Engineer: The target is a PH domain-containing protein from Bacillales, with this sequence: MRVIAEQPYVKVERYIALTGKHYIEDDRTLYLCTDRILSKYHEFPLEIVWDVSYRRVGPRGGLLYLHTKKGVNVYTVKESPEQFIEAFRNVK

The starting nanobody, numbered sequentially along its chain, is: DVQLQASGGGSVQAGGSLRLSCVASQNIRLFPHLGWYRQVPGSQRERVALIILGRDLLAGSVEGRFTISRDNAKNSIYLQMNNLKPEDSAVYYCRAEGKRSYWGQGTQVTVSS

This is the structural model for those sequences.
């Protein structure tokens, strides 16, 4: 299958050490393909993805929402996903 | 640690073919993401062909010309490159990604017109 668009996102991972709680960012990518969206560990057939939306939070970043039959998946993005959303609309 | 050994690069004329191989030191079934990337000096590494969650993903520029595959018994992934073009010239790197990413050392592909 062909990759139509890509959207970088981050996953904030929490771990506990002797000095308390700590956070690291894991850089990941959403892939829009001809028939699905792929994240690092999950896939979403396009027939179950009803919409992709975005809410700006702060000056540069925001939250990308993947609205699916089974619920909403939220992804933290550092740059606007307008091109990814437009690509999704063109494939849907 | 996972060791990845890439091979199969070389020089070829436009229209030719090459097959790249990447041998892993661990069971490649453990990695949800496997693939090939390429880099031209002065540019970022770009995705060429991936296996993500058991699915083959190809960059649009190589669709129909390149094929990615794997052989779990040999802990290897392959990139078959057909109808090569001068713009395919790059260092090709294999990658295995689980919680961390592991990269091969690269193999040079040079396509002359």
């Amino acid at each position: 299958m062909r990759v139509i668009a890509e959207q970088p996102y981050v996953k904030v991972e929490r771990y506990i050490a002797l000095t308390g709680k700590h956070y690291i960012e894991d850089d990941r990518t959403l892939y829009l393909c001809t028939d699905r969206i792929l994240s690092k560990y999950h896939e979403f057939p396009l027939e179950i993805v009803w919409d992709v939306s975005y809410r700006r939070v702060g000056p540069r970043g925001g939250l990308l929402y993947l609205h699916t039959k089974k619920g909403v998946n939220v992804y933290t993005v550092k740059e606007s996903p307008e091109q990814f959303i437009e690509a999704f609309r063109n494939v849907k | 640690d996972v060791q990845l050994q890439a091979s199969g690069g070389g020089s070829v004329q436009a229209g030719g073919s090459l097959r790249l191989s990447c041998v892993a030191s661990q069971n490649i079934r453990l990695f949800p993401h496997l693939g090939w990337y390429r880099q031209v000096p002065g540019s970022q590494r770009e995705r060429v062909a991936l296996i993500i969650l058991g699915r083959d993903l190809l960059a649009g520029s190589v669709e129909g010309r390149f094929t990615i595959s794997r052989d779990n018994a040999k802990n290897s992934i392959y990139l078959q490159m057909n109808n090569l073009k001068p713009e395919d010239s790059a260092v090709y790197y294999c990658r295995a990604e689980g919680k961390r990413s592991y990269w091969g050392q690269g193999t040079q592909v040079t396509v002359s017109s």

Analyst: Every structure and effect described here comes from computational prediction, not from measurement.

Engineer: The first trial is L53D + R55G, in the binder's CDR2 loop. What do those swaps replace?

Analyst: Binder L53 rests against target Y41 and H42. Binder R55 touches target M1 and R36 and forms a salt bridge with E43. The pair brings a large predicted loss, and no reliable binding pose emerges. Removing hydrophobic contact and a salt bridge, while adding negative charge near target E43, probably costs too much.

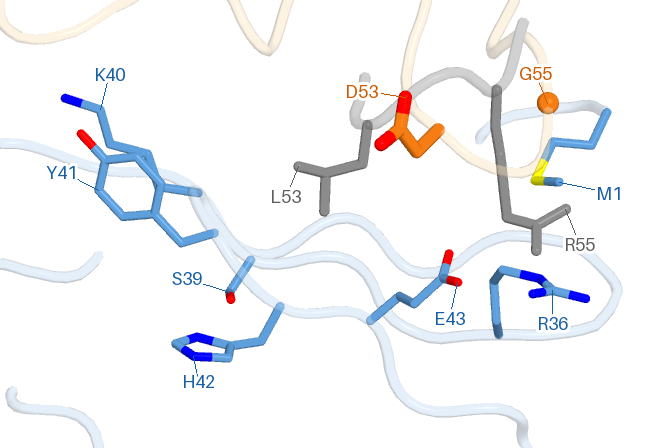
L53D + R55G is overlaid on the earlier pose, with old side chains gray, new ones orange and target residues, including R36, Y41, H42 and E43, blue. The close-ups each come from a single predicted structure, whose polar contacts are dashed; only those that persist from model to model count as bonds in the text.

Engineer: What about L53G + R55H at the same positions?

Analyst: The modelled interaction gets weaker than with the starting design, which remains the reference. The binder's placement is again uncertain. Glycine presumably cannot replace leucine against target Y41 and H42, and histidine is unlikely to preserve the salt bridge.

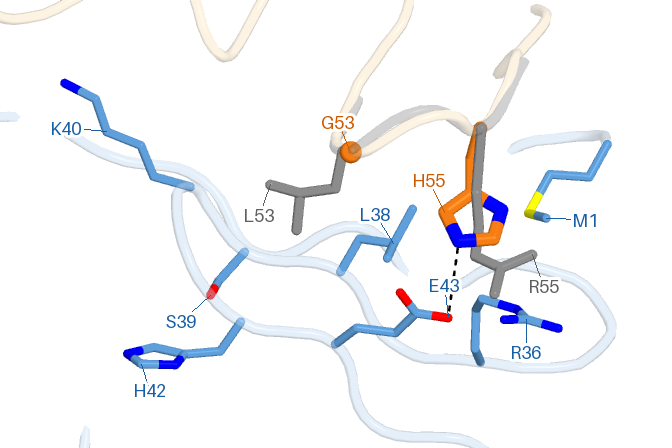
L53G + R55H is shown with target M1, R36, H42 and E43.

Engineer: How does I52Y + L57Y fare?

Analyst: Binder I52 contacts target Y31 and L38, while binder L57 sits among target M1, V3, Y31, C33 and L38. The swaps are predicted to be very damaging. There is no dependable pose to inspect, but two tyrosines may be too bulky for this largely hydrophobic patch.

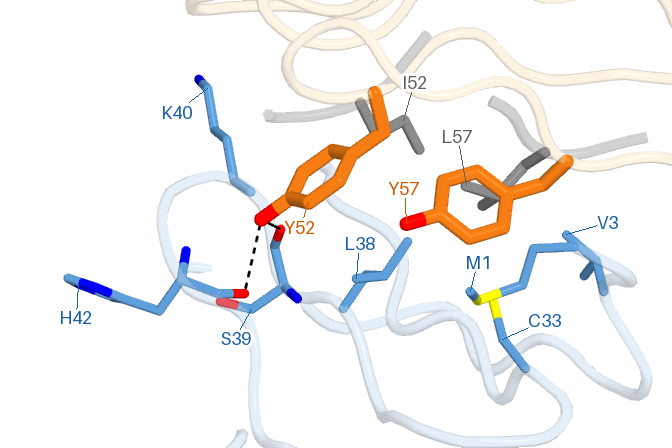
I52Y + L57Y appears beside target M1, V3, C33 and L38.

Engineer: And R55Y + L58Y?

Analyst: Binder R55 pairs with target E43 but lies close to the like charge of target R36. Binder L58 makes backbone hydrogen bonds with target M1 and V3. The result is a predicted gain, and this becomes the reference.

Binder Y55 lies against target M1, R36, L38 and E43, hydrogen bonding to both charged residues. Binder Y58 keeps the backbone bonds, while binder E97 loses its contact and salt bridge with target K40. Relief of charge repulsion and broader packing at position 55 plausibly help, though the swaps are not tested separately.

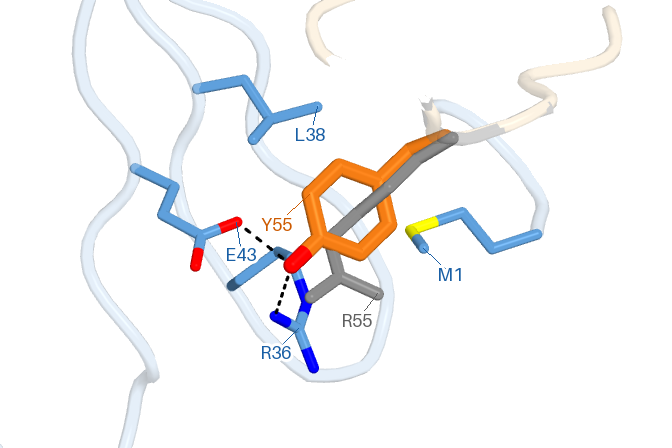
R55Y is drawn with target M1, R36, L38 and E43.

Engineer: With both tyrosines carried forward, what does L50G + L53I do?

Analyst: Binder L50 touches target Y31, and binder L53 touches target Y41 and H42. The pair is predicted to be tolerated, with little change, so the reference stays. Binder G50 has no lasting contact, whereas I53 keeps leucine's partners and adds target L38 and E43. The effects may cancel, or both may be small.

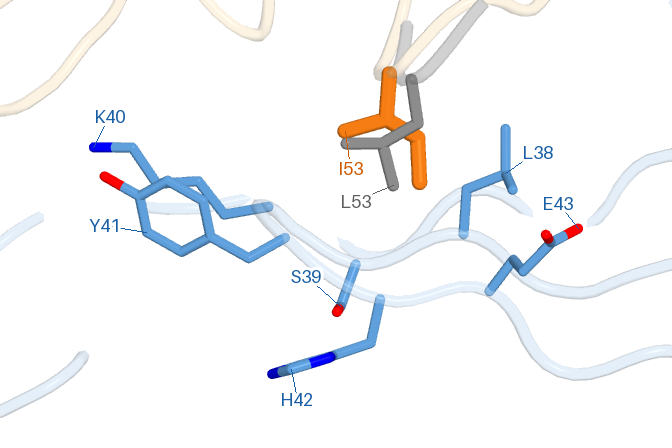
L53I is shown near target L38, Y41, H42 and E43.

Engineer: What happens with P32A + G98S, in CDR1 and CDR3?

Analyst: Binder P32 leans on target Y41, and the backbone of binder G98 hydrogen bonds to target K40. The modelled interaction gets stronger, and both swaps join the reference.

Binder A32 touches target K40 as well as Y41, and binder S98 retains the backbone bond. Binder E97 regains its salt bridge with target K40, although binder H33 loses its hydrogen bond to that lysine's backbone. Replacing proline and glycine changes backbone freedom, so the loops may settle better around the lysine, but neither swap can be credited alone.

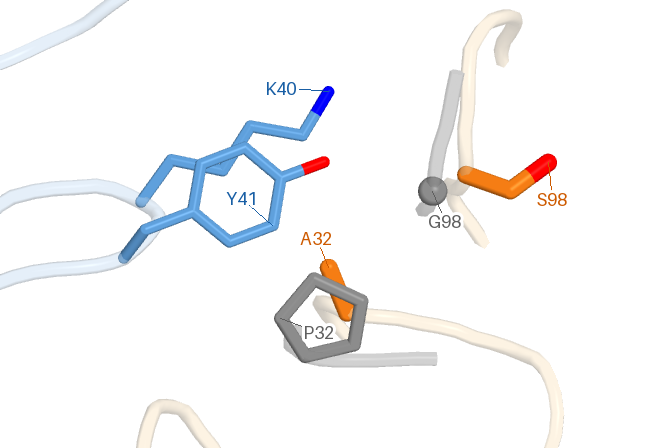
P32A + G98S appears with target K40 and Y41.

Engineer: How about A32S + D56G?

Analyst: Binder A32 meets target K40 and Y41, while binder D56 bonds backbone to backbone with target M1. The prediction is essentially unchanged, and neither swap is kept. Binder S32 touches only target K40, and the salt bridge from binder E97 disappears. Binder G56 preserves the backbone bond, which suggests the aspartate side chain is dispensable.

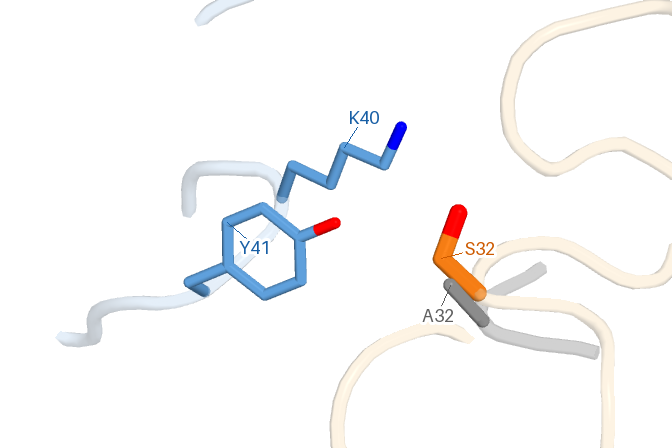
A32S is drawn beside target K40 and Y41.

Engineer: What comes of L50H + Y55F?

Analyst: Binder L50 contacts target Y31, and binder Y55 hydrogen bonds to target R36 and E43. This trial gives a predicted loss. Binder H50 finds no stable partner, and F55 keeps the ring's packing without the hydrogen bonds. Since losing the position 50 contact is tolerated in L50G + L53I, the missing hydroxyl is the likelier cause, though histidine may carry its own cost.

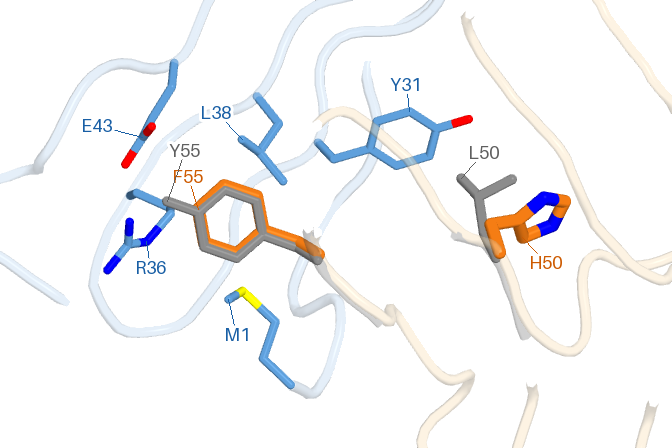
L50H + Y55F is shown with target Y31, R36 and E43.

Engineer: And two lysines, I52K + Y58K?

Analyst: In the reference, binder I52 lies against target Y31, and binder Y58 pairs with the backbone of target M1 and V3. The modelled interaction gets much weaker, leaving no trustworthy pose. Burying a charge at position 52 is a plausible cause, but a contribution from position 58 cannot be excluded.

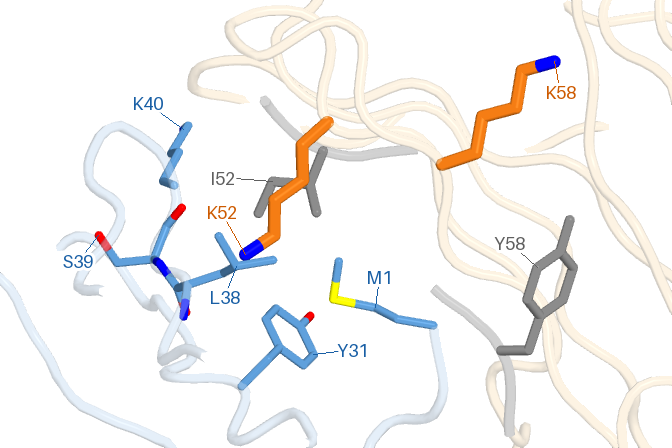
I52K + Y58K is overlaid on the earlier pose, near target M1, Y31, L38 and K40.

Engineer: What does I52V + D56S give?

Analyst: The old residues supply packing against target Y31 and a backbone bond to target M1, respectively. The pair is predicted to be damaging. Binder V52 only grazes target Y31 and S39, while binder S56 keeps the backbone bond and binder L53 gains contact with target K40. Valine is one carbon smaller than isoleucine, so looser packing at position 52 may be responsible.

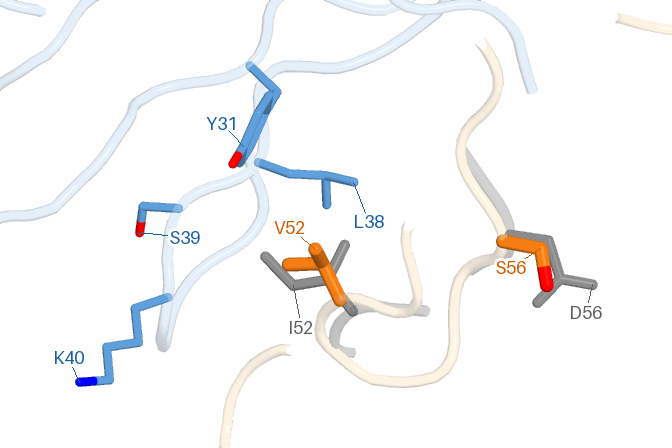
I52V + D56S appears with target Y31, L38, S39 and K40.

Engineer: How does L53F + Y55H compare with the reference?

Analyst: Binder L53 sits on target Y41 and H42, and binder Y55 spans target M1, R36, L38 and E43. A large predicted loss follows. Binder H55 still hydrogen bonds to target R36 and E43, but no longer packs against L38 or E43. Around target K40, binder F53 gains contact, A32 loses it and H33 recovers its hydrogen bond. Hydrogen bonds at position 55 may be insufficient without the packing, or phenylalanine may crowd its neighbours.

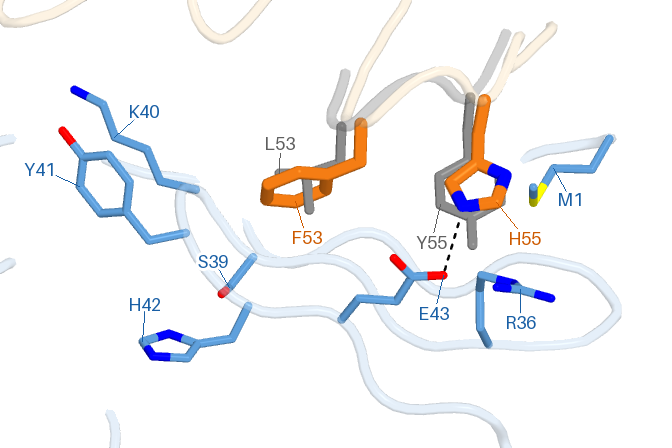
L53F + Y55H is drawn among target R36, K40, Y41, H42 and E43.

Engineer: What about R29T alone?

Analyst: Binder R29, in CDR1, has no persistent contact with the target. The swap is predicted to be neutral and is not carried forward. Threonine makes no lasting contact either, consistent with a position outside the interface.

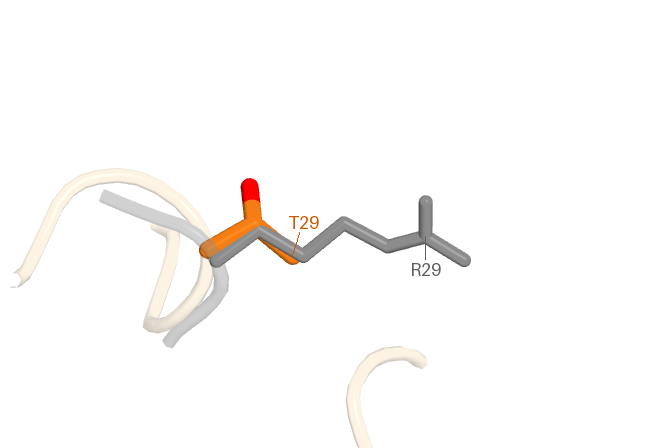
R29T is shown with no target residue near enough to draw.

Engineer: And L57A + E97R?

Analyst: Binder L57 fills the patch formed by target M1, V3, Y31, C33 and L38, and binder E97 pairs with target K40. The predicted loss is large, and the binder cannot be placed with confidence. Alanine probably leaves the patch underfilled, while arginine would repel the lysine. Either could account for the result.

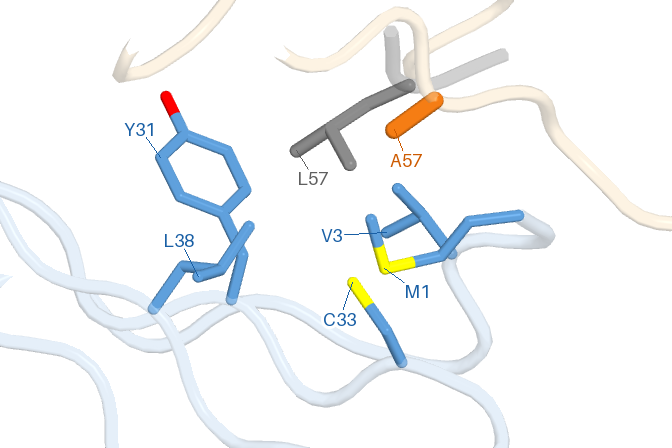
L57A appears with target M1, V3, Y31, C33 and L38.

Engineer: What does H33M do?

Analyst: Binder H33, in CDR1, rests against target K40. The swap is predicted to be advantageous and enters the reference. Binder M33 itself only brushes target Y31, but binder I52 and L53 both gain contact with target K40, while binder R47 stops packing against target Y31. The benefit may be indirect, with methionine letting CDR2 settle closer to the lysine.

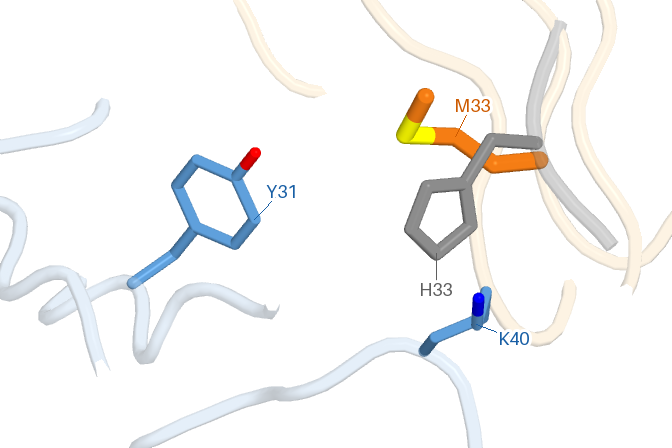
H33M is drawn with target Y31 and K40.

Engineer: With M33 in place, how does I52L + L57R fare?

Analyst: Binder I52 now touches target Y31, S39 and K40, and binder L57 still occupies its hydrophobic patch. The modelled interaction becomes far weaker, with no convincing pose. A charged arginine probably suits that patch poorly, although leucine's different branching at position 52 could also matter.

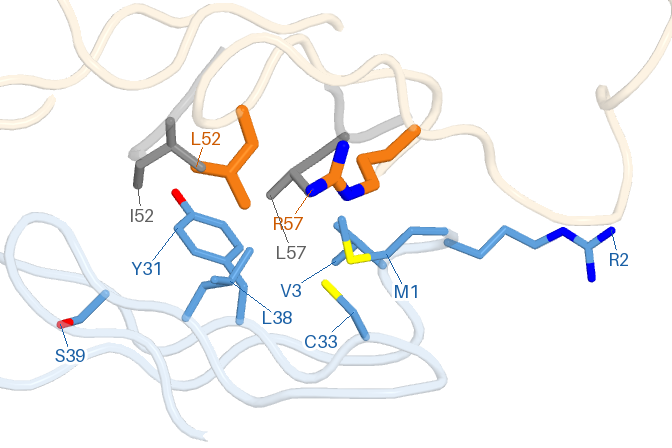
I52L + L57R is shown among target M1, V3, Y31, C33 and L38.

Engineer: What happens with Y55V alone?

Analyst: Binder Y55 contacts target M1, R36, L38 and E43, with hydrogen bonds to the charged pair. Replacing it produces a predicted loss. Binder V55 reaches only target M1 and L38. This single swap supports the inference that tyrosine's reach to target R36 and E43 is valuable.

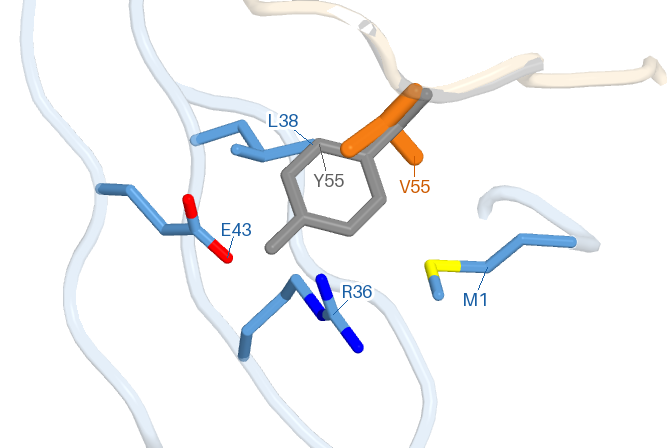
Y55V appears beside target M1, R36, L38 and E43.

Engineer: And L53F + D56G?

Analyst: Binder L53 now lies along target K40, Y41, H42 and E43, and binder D56 has its backbone bond to target M1. The modelled interaction gets weaker, so the reference stands. Binder G56 keeps that bond, but F53 lacks the contact with target E43, and binder I52 loses target K40. Because D56G is tolerated alongside A32S, the bulky phenylalanine is the likelier cause.

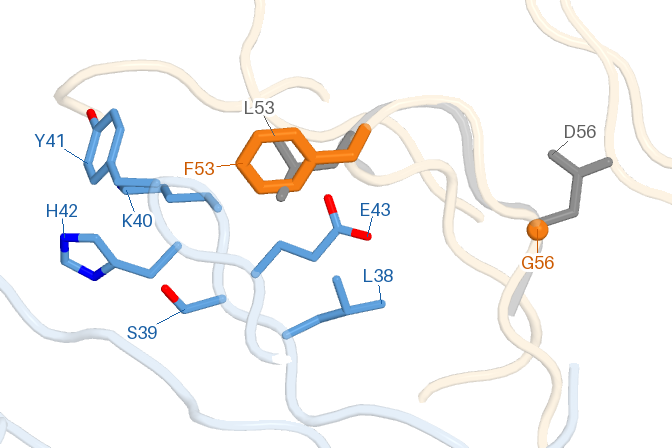
L53F + D56G is drawn with target K40, Y41, H42 and E43.

Engineer: Which design comes out best overall?

Analyst: The one carrying P32A + H33M + R55Y + L58Y + G98S. It shows a large predicted gain over the start, with moderate confidence in its modelled interface. Its sequence is: DVQLQASGGGSVQAGGSLRLSCVASQNIRLFAMLGWYRQVPGSQRERVALIILGYDLYAGSVEGRFTISRDNAKNSIYLQMNNLKPEDSAVYYCRAESKRSYWGQGTQVTVSS

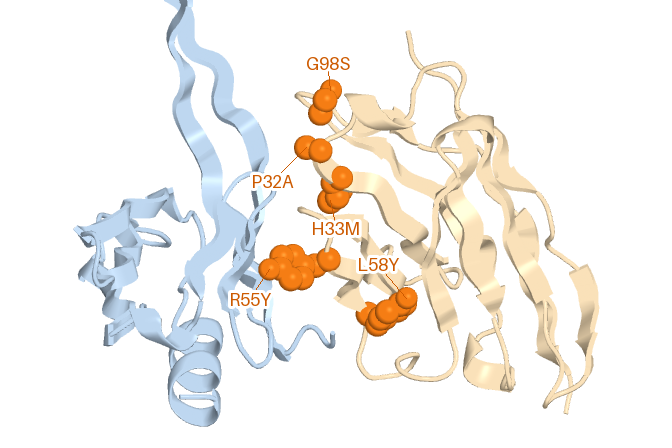
The whole final complex is shown with the target pale blue, the binder pale orange and the side chains that differ from the start as orange spheres.

Engineer: What does this target want from a binder?

Analyst: The predictions favor a closely fitted CDR2. Binder L57 covers the hydrophobic patch around target V3, Y31, C33 and L38, and binder I52 adjoins target Y31, though neither position is varied alone. Position 53 suits leucine, or apparently isoleucine, against target Y41 and H42. Position 55 favors tyrosine, which combines packing with hydrogen bonds to target R36 and E43. Positions 56 and 58 hold the target's N-terminal stretch through backbone bonds, so their side-chain needs are less clear.

Around target K40, the predictions favor binder A32 together with S98, methionine at 33, and a salt bridge from E97. The binder's framework residues R47 and E63 form salt bridges with target E6 and R2, respectively, but remain untested.

The predictions disfavor designs that put charge at binder positions 52, 53 or 57, add aromatic bulk there, or shrink those side chains, although all of that evidence comes from paired swaps. They also argue against giving up either the packing or the hydrogen bonds of binder Y55.